Student: How does a binder grip a surface where greasy and aromatic side chains sit beside a run of acids? Covering the greasy patch favors binding, but burying a carboxylate without a partner is costly. That is the problem posed by the helices and adjoining loop of this YARHG domain-containing protein from a Gammaproteobacteria bacterium.

The target is: MNIPISVSECEQIGRFHYLLASGHYNGDGQMTAVEKKEFFIDARHWFERAYVYGGSDFSRRYTKICEEHIAELNKKCRPAPALYAVQTNA

The starting nanobody is: QVQLVESGGGLVQAGGSLRLSCAASGYTDSIYSFGWFRQAPGKEREGVAAMRLRSGRTLYADSVKGRFTISRDKGKNTVYLQMDSLKPEDTATYYCAAFSRSSGGGLTSHWGQGTQVTVSS

The predicted pose of the binder on its target:
Amino acid sequence: MNIPISVSECEQIGRFHYLLASGHYNGDGQMTAVEKKEFFIDARHWFERAYVYGGSDFSRRYTKICEEHIAELNKKCRPAPALYAVQTNA
Amino acid sequence: QVQLVESGGGLVQAGGSLRLSCAASGYTDSIYSFGWFRQAPGKEREGVAAMRLRSGRTLYADSVKGRFTISRDKGKNTVYLQMDSLKPEDTATYYCAAFSRSSGGGLTSHWGQGTQVTVSS
């Protein structure tokens, strides 16, 4: 198991993914809700790593913020069908 | 076992252009994104561009949008950052990064050694 990077670097990578998810980084066209959710999931994982290993209050708060964004996006994103989706919309 | 080597940095006058290269070796299928980061003296490292490998989606920081372009040559396993209309505030050490996600959910980052870009006024 590698001990790869500092707590500060985990936090910087988390912030990078958070900014990607939040639209502060600009690309062609609008990001889909699925794409935003993937970026928030990545950001959460990096922030959680920084918090767990280093106790950063910043990373603790942003882990929670990312979880809130993911939960909100889950309400908008119905799970992708694995094979055939049930046609009941909530 | 992913190794990243940056090249293409140098000294350039404001308004000029540079193209950075990031040669990846030991490439694995677990990489989901490449990014370019920069760090100026006395500042934290900041992201400037990203590419998601599955979709090909590219994204840029506001400070570089319209001036920088991230691209990839799949055949050469190389990621590029084309930097146009350079400004003195772009002066920094530039690092390429690759981000991997394992089947166990673990996250790993891989970083190059950095290449210096200096933009004179």
């Amino acid at each position: 198991m590698n001990i790869p990077i500092s707590v500060s670097e985990c936090e910087q990578i988390g912030r990078f993914h958070y900014l990607l998810a939040s639209g502060h980084y600009n690309g062609d066209g609008q990001m889909t809700a699925v794409e935003k959710k993937e970026f928030f999931i990545d950001a959460r994982h990096w922030f959680e790593r920084a918090y767990v290993y280093g106790g950063s209050d910043f990373s603790r708060r942003y882990t929670k913020i990312c979880e809130e964004h993911i939960a909100e996006l889950n309400k908008k994103c119905r799970p992708a069908p694995a094979l055939y989706a049930v046609q009941t919309n909530a | 076992q992913v190794q990243l080597v940056e090249s293409g940095g140098g000294l350039v006058q404001a308004g000029g252009s540079l193209r950075l290269s990031c040669a990846a070796s030991g490439y694995t299928d677990s990489i989901y994104s490449f990014g370019w980061f920069r760090q100026a003296p006395g500042k934290e490292r900041e992201g400037v561009a990203a590419m998601r490998l599955r979709s090909g989606r590219t994204l840029y920081a506001d400070s570089v949008k319209g001036r920088f372009t991230i691209s990839r040559d799949k055949g050469k396993n190389t990621v590029y950052l084309q930097m146009d209309s350079l400004k003195p505030e772009d002066t920094a050490t530039y690092y390429c990064a690759a981000f991997s996600r394992s089947s166990g959910g673990g996250l790993t980052s891989h970083w190059g050694q950095g290449t210096q870009v200096t933009v004179s006024s």

Tutor: All the structures and outcomes here are computed predictions, with no experimental test behind them. Numbering runs sequentially along each chain and follows no antibody scheme. Each candidate is built on the current lead, the best design so far, and compared with it.

Student: What does F99L do in CDR3?

Tutor: Predicted affinity is about the same, so the starting design remains the lead. Phenylalanine rests against the target's I13, F16 and H17, while leucine meets I13 and W46. The binder's Y32 and G47 lose hydrogen bonds as its T58 gains one to target N26, so the changes may offset each other.

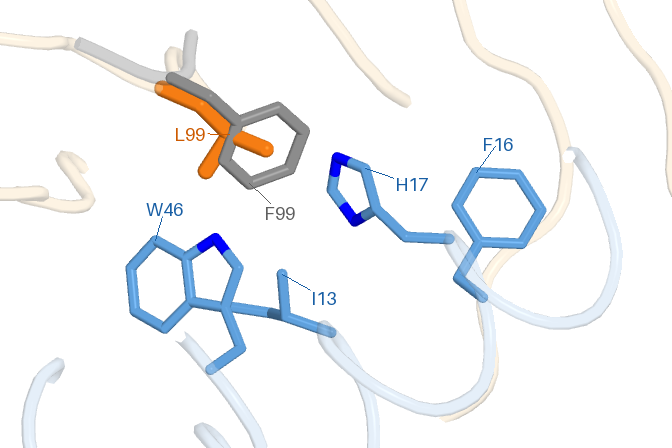
F99L is shown with the old side chain in gray, the new one in orange, and target I13, F16, H17 and W46 in blue. These views use one predicted model apiece and draw its polar contacts as dashes; the text counts only contacts that most of the models share.

Student: And S55N, in CDR2?

Tutor: The predicted effect is positive, and this becomes the current lead. Serine only grazes the target's helical E35, whereas the longer asparagine hydrogen-bonds to it. An amide is a suitable donor for a carboxylate, though that does not establish the bond as the cause of the gain.

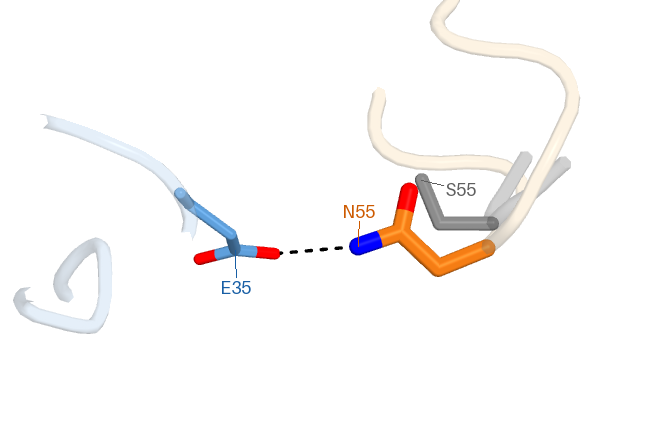
S55N is shown beside target E35.

Student: What about T108L in CDR3?

Tutor: It underperforms in silico, so threonine stays. Threonine hardly reaches target W46, and leucine only brushes W46 and N2. Such marginal contacts do not explain the drop.

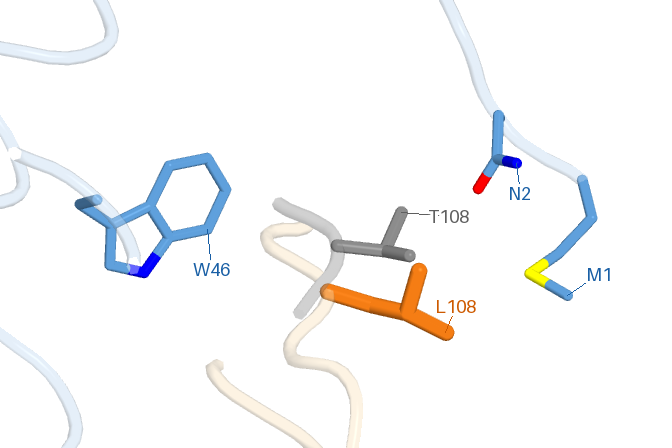
T108L is shown with target M1, N2 and W46.

Student: How does R57Y fare in CDR2?

Tutor: It is far less likely to bind, by the model, and is dropped. Arginine forms a salt bridge with target E35 and a hydrogen bond to the backbone of G29 in the target's loop. The tyrosine candidate cannot be placed reliably, so blaming the lost charge and reach is only an inference.

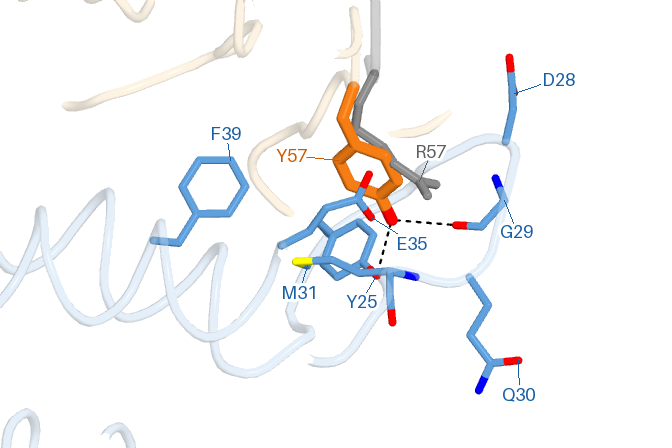
R57Y is shown with target Y25, D28, G29, Q30, M31, E35 and F39.

Student: What happens with Y32L in CDR1?

Tutor: Predicted affinity is much lower, and tyrosine is kept. It hydrogen-bonds to target H17 and lies against D42. Leucine has neither the ring nor the hydroxyl, which may be the trouble, but the model gives no trustworthy binding arrangement to inspect.

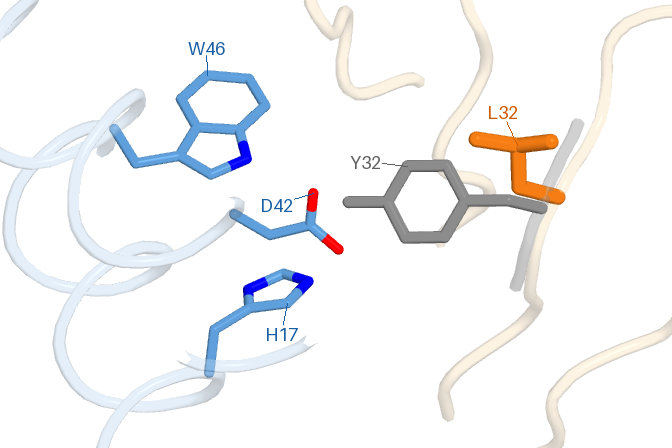
Y32L is laid onto the earlier design's pose, with target H17, D42 and W46.

Student: And L107Y in CDR3?

Tutor: This replacement is expected to help and is carried forward. Tyrosine preserves leucine's packing against target H45 and W46, along with the backbone hydrogen bond to R49. It also presses against D42 and hydrogen-bonds to it. A ring with a polar tip plausibly suits this border between aromatic and acidic residues. Elsewhere, binder R45 gains a hydrogen bond to target Q12, and binder L59 meets target M31.

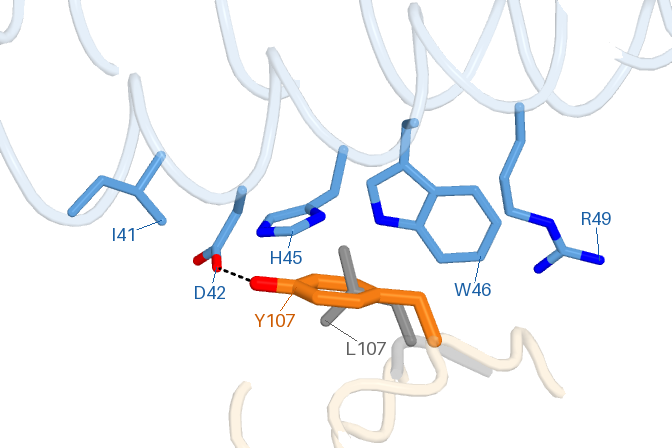
L107Y is shown with target I41, D42, H45, W46 and R49.

Student: What does N55T do?

Tutor: It performs about equally in silico, so asparagine stays. Threonine gives up the hydrogen bond to target E35, and the binder's R54, L59 and S109 lose some packing. That bond therefore seems dispensable, and the contacts leave asparagine's advantage over serine unexplained.

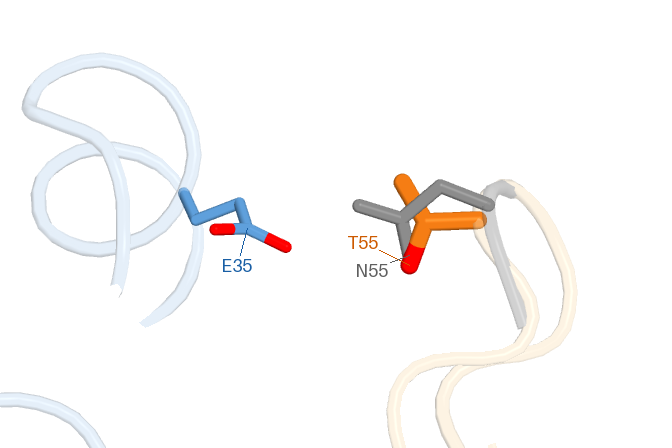
N55T is shown beside target E35.

Student: How about S33M in CDR1?

Tutor: Predicted affinity is higher, making this the current lead. Serine has no consistent contact with the target, but methionine reaches its F16, H17, L20 and F39. The flexible, nonpolar side chain probably fills space over this largely hydrophobic patch that serine leaves empty.

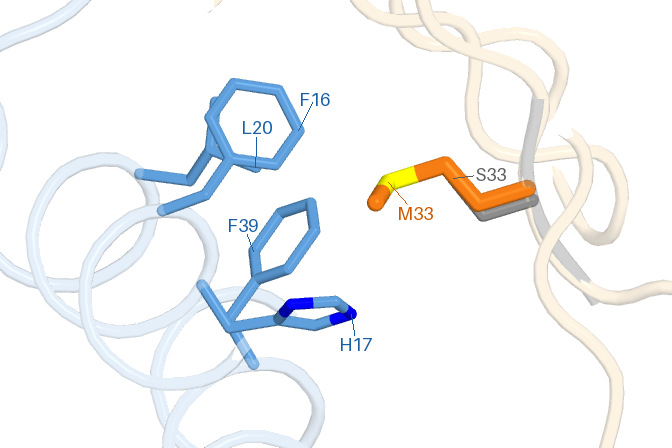
S33M is shown with target F16, H17, L20 and F39.

Student: What comes of T108Y?

Tutor: The predicted effect is neutral, and the lead is unchanged. Like threonine, tyrosine only skims target W46. Binder E44 loses its salt bridge to target R15, and binder M33 and L59 shed some packing, at no evident cost. Since tyrosine is tolerated, bulk alone cannot account for leucine's result here.

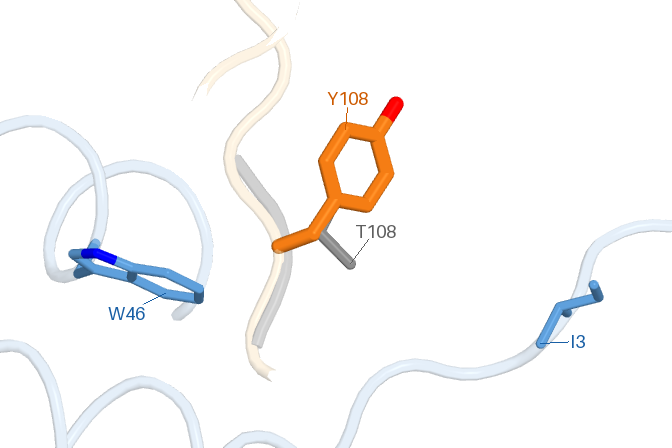
T108Y is shown with target I3 and W46.

Student: And Y32F?

Tutor: It is expected to hurt badly and is not adopted. In the current lead, tyrosine hydrogen-bonds to target H17 and W46. Phenylalanine still lies against D42 but loses those bonds, while binder R57 gains one to the backbone of target Q30. Because the replacement removes only the hydroxyl, it points strongly to that group's importance.

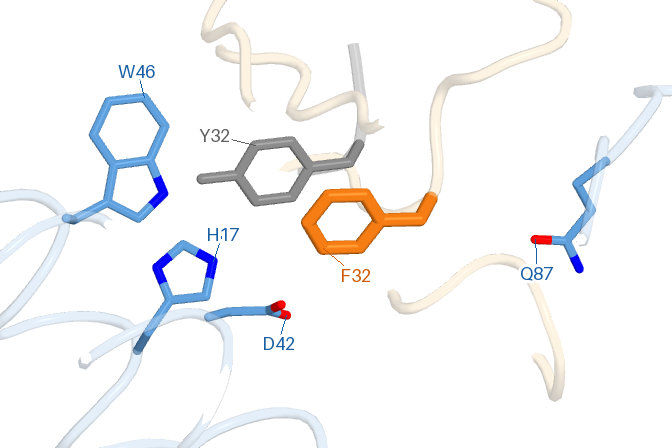
Y32F is shown with target H17, D42, W46 and Q87.

Student: What about Y32I?

Tutor: This candidate is less likely to bind, by the model, so tyrosine remains. Isoleucine loses the hydrogen bonds to target H17 and W46 and scarcely reaches D42. That again fits a need for the hydroxyl, although the contacts do not show why the penalty is milder than with leucine or phenylalanine.

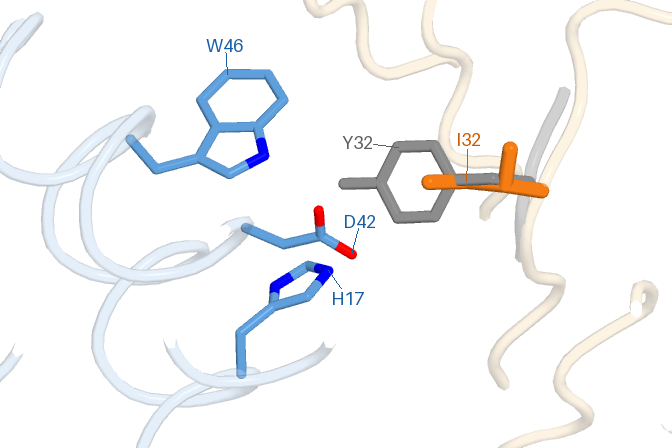
Y32I is shown with target H17, D42 and W46.

Student: How does R54V do in CDR2?

Tutor: Predicted affinity hardly moves, and arginine is retained. Its packing and salt bridge with target E38 give way to a valine contact with target N89, while binder R57 settles against target E35. The original charge pair may contribute little overall, as often happens when water competes for both partners.

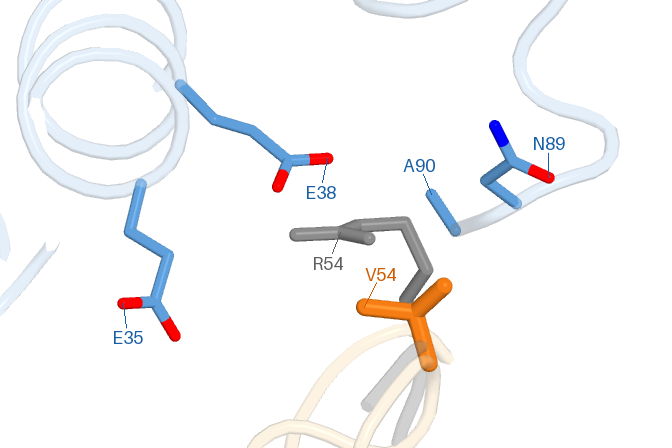
R54V is shown with target E35, E38, N89 and A90.

Student: What does H110Y change in CDR3?

Tutor: It is expected neither to help nor to hurt, so histidine stays. Neither side chain engages the target persistently. Binder L59 trades target N26 and F39 for G27, without apparent consequence.

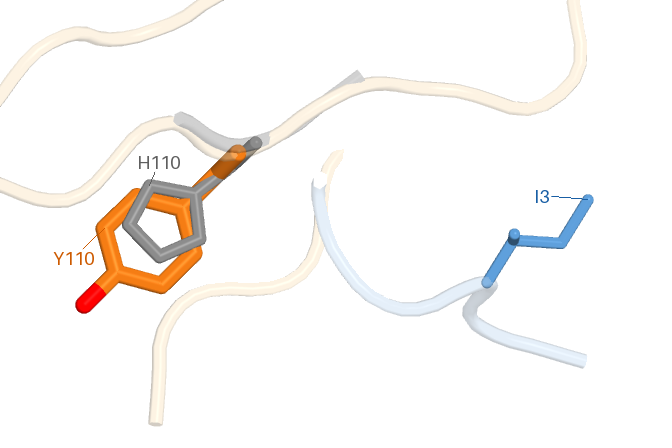
H110Y is shown with target I3.

Student: And H110F?

Tutor: It is level with the current lead in silico and is not kept. Phenylalanine also finds no lasting partner, and the salt bridge from binder E44 to target R15 disappears. Position 110 seems to lie outside the working interface.

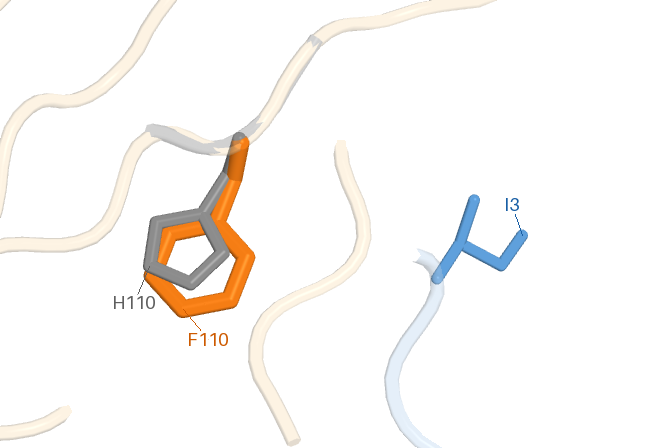
H110F is shown with target I3.

Student: What happens with L59Y in CDR2?

Tutor: The candidate is about as likely to bind, by the model, and leucine stays. Leucine nestles among target L20, Y25, N26, M31 and F39. Tyrosine keeps L20, M31 and F39 but exchanges Y25 and N26 for G27. Either side chain appears able to cover this hydrophobic area where helices and loop meet.

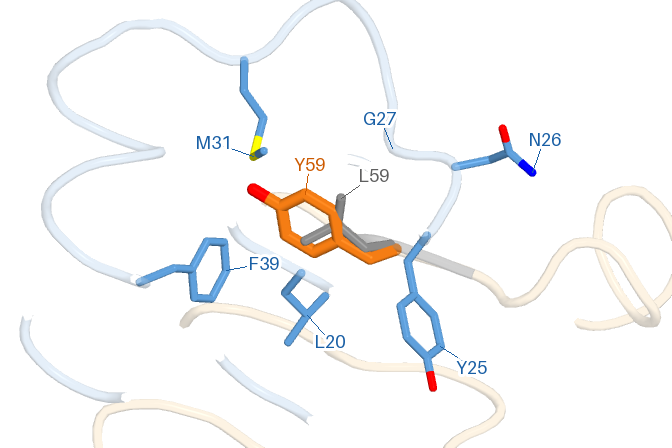
L59Y is shown with target L20, Y25, N26, G27, M31 and F39.

Student: How about R57V?

Tutor: The predicted effect is strongly negative, so arginine is kept. In this lead it pairs with target E35 and hydrogen-bonds to the backbone of D28. Valine makes only glancing contact with E35, and is presumably unable to link helix and loop because it is short and uncharged.

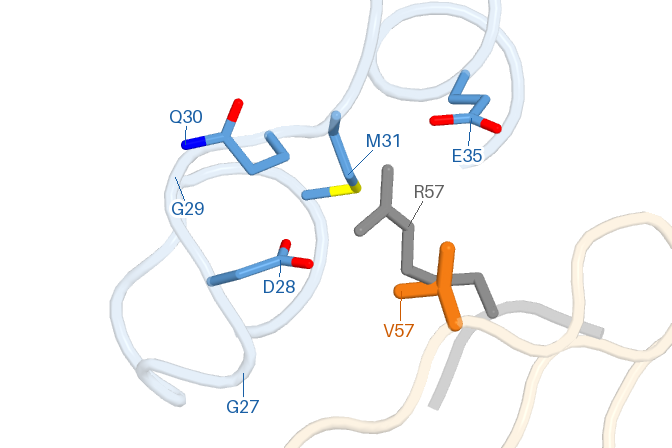
R57V is shown with target G27, D28, G29, Q30, M31 and E35.

Student: What does T58P do in CDR2?

Tutor: Predicted affinity is essentially unchanged, as is the lead. Threonine lightly brushes target N26, G27 and D28, and proline does likewise with N26 and G27. Proline restricts the backbone and removes its amide hydrogen, but this position seems to tolerate both.

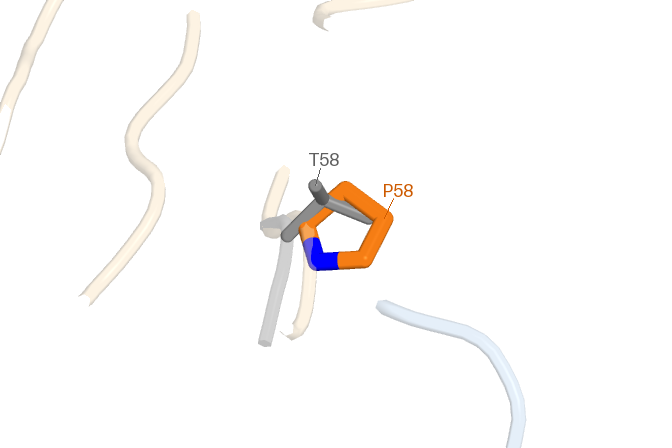
T58P is shown with no target residue close enough to draw.

Student: What does R57Y do on the current lead?

Tutor: It underperforms by a wide margin in silico and is set aside. The binder shifts, with tyrosine lying against target Y25, M31, E35 and F39 and hydrogen-bonding to E35. Arginine's salt bridge and its bond to the D28 backbone are gone. Despite some new contacts elsewhere, binder M33 also loses target L20 and F39. Added packing and a neutral hydrogen bond apparently cannot stand in for arginine.

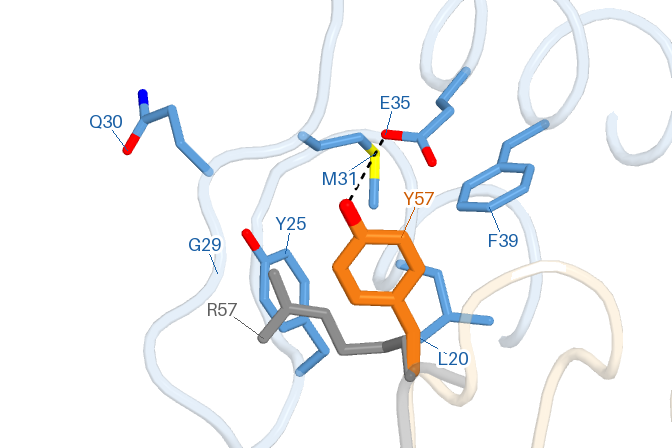
R57Y is shown with the old binder laid onto the new pose, near target Y25, M31, E35 and F39.

Student: And R54Y?

Tutor: No real change in affinity is predicted, so arginine stays. Tyrosine still leans on target E38, with a hydrogen bond in place of the salt bridge. Together with valine's result, this suggests that position 54 does not need a charge.

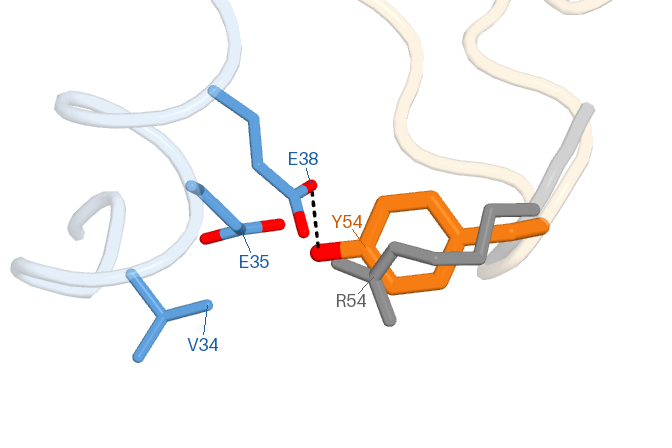
R54Y is shown with target V34, E35 and E38.

Student: Which design comes out best overall?

Tutor: The one carrying S33M/S55N/L107Y. It far outperforms the start in silico, and its interface is predicted with confidence.

Its sequence is: QVQLVESGGGLVQAGGSLRLSCAASGYTDSIYMFGWFRQAPGKEREGVAAMRLRNGRTLYADSVKGRFTISRDKGKNTVYLQMDSLKPEDTATYYCAAFSRSSGGGYTSHWGQGTQVTVSS

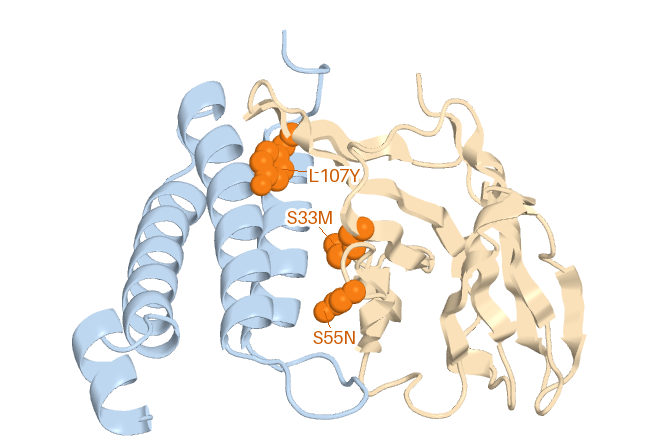
The whole final complex is shown with the target in pale blue, the binder in pale orange and the S33M/S55N/L107Y side chains as orange spheres.

Student: So what does this target want from a binder?

Tutor: The predictions favor nonpolar cover for the hydrophobic patch, with well-placed polar groups around it. On the binder, that means methionine at 33 to reach target F16, H17, L20 and F39, supported by leucine or tyrosine at 59 and phenylalanine or leucine at 99. They favor tyrosine at 32, hydrogen-bonding to target H17 and W46, and tyrosine at 107, spanning target D42, H45 and W46. Arginine is preferred at 57, where it links target E35 to the loop backbone. At 55, asparagine does better than serine, with threonine comparable to asparagine. The binder's framework residues F37, R45 and W111 also meet the target, but no replacement probes their importance.

The predictions argue against losing the hydroxyl at 32, exchanging the arginine at 57 for tyrosine or valine, or putting leucine at 108. The replacements tried at 54, 58 and 110 offer no gain. Even on this acid-rich site, a charge's value appears to depend on where it sits: binder R54 and R57 both form salt bridges, yet only replacing R57 is expected to hurt.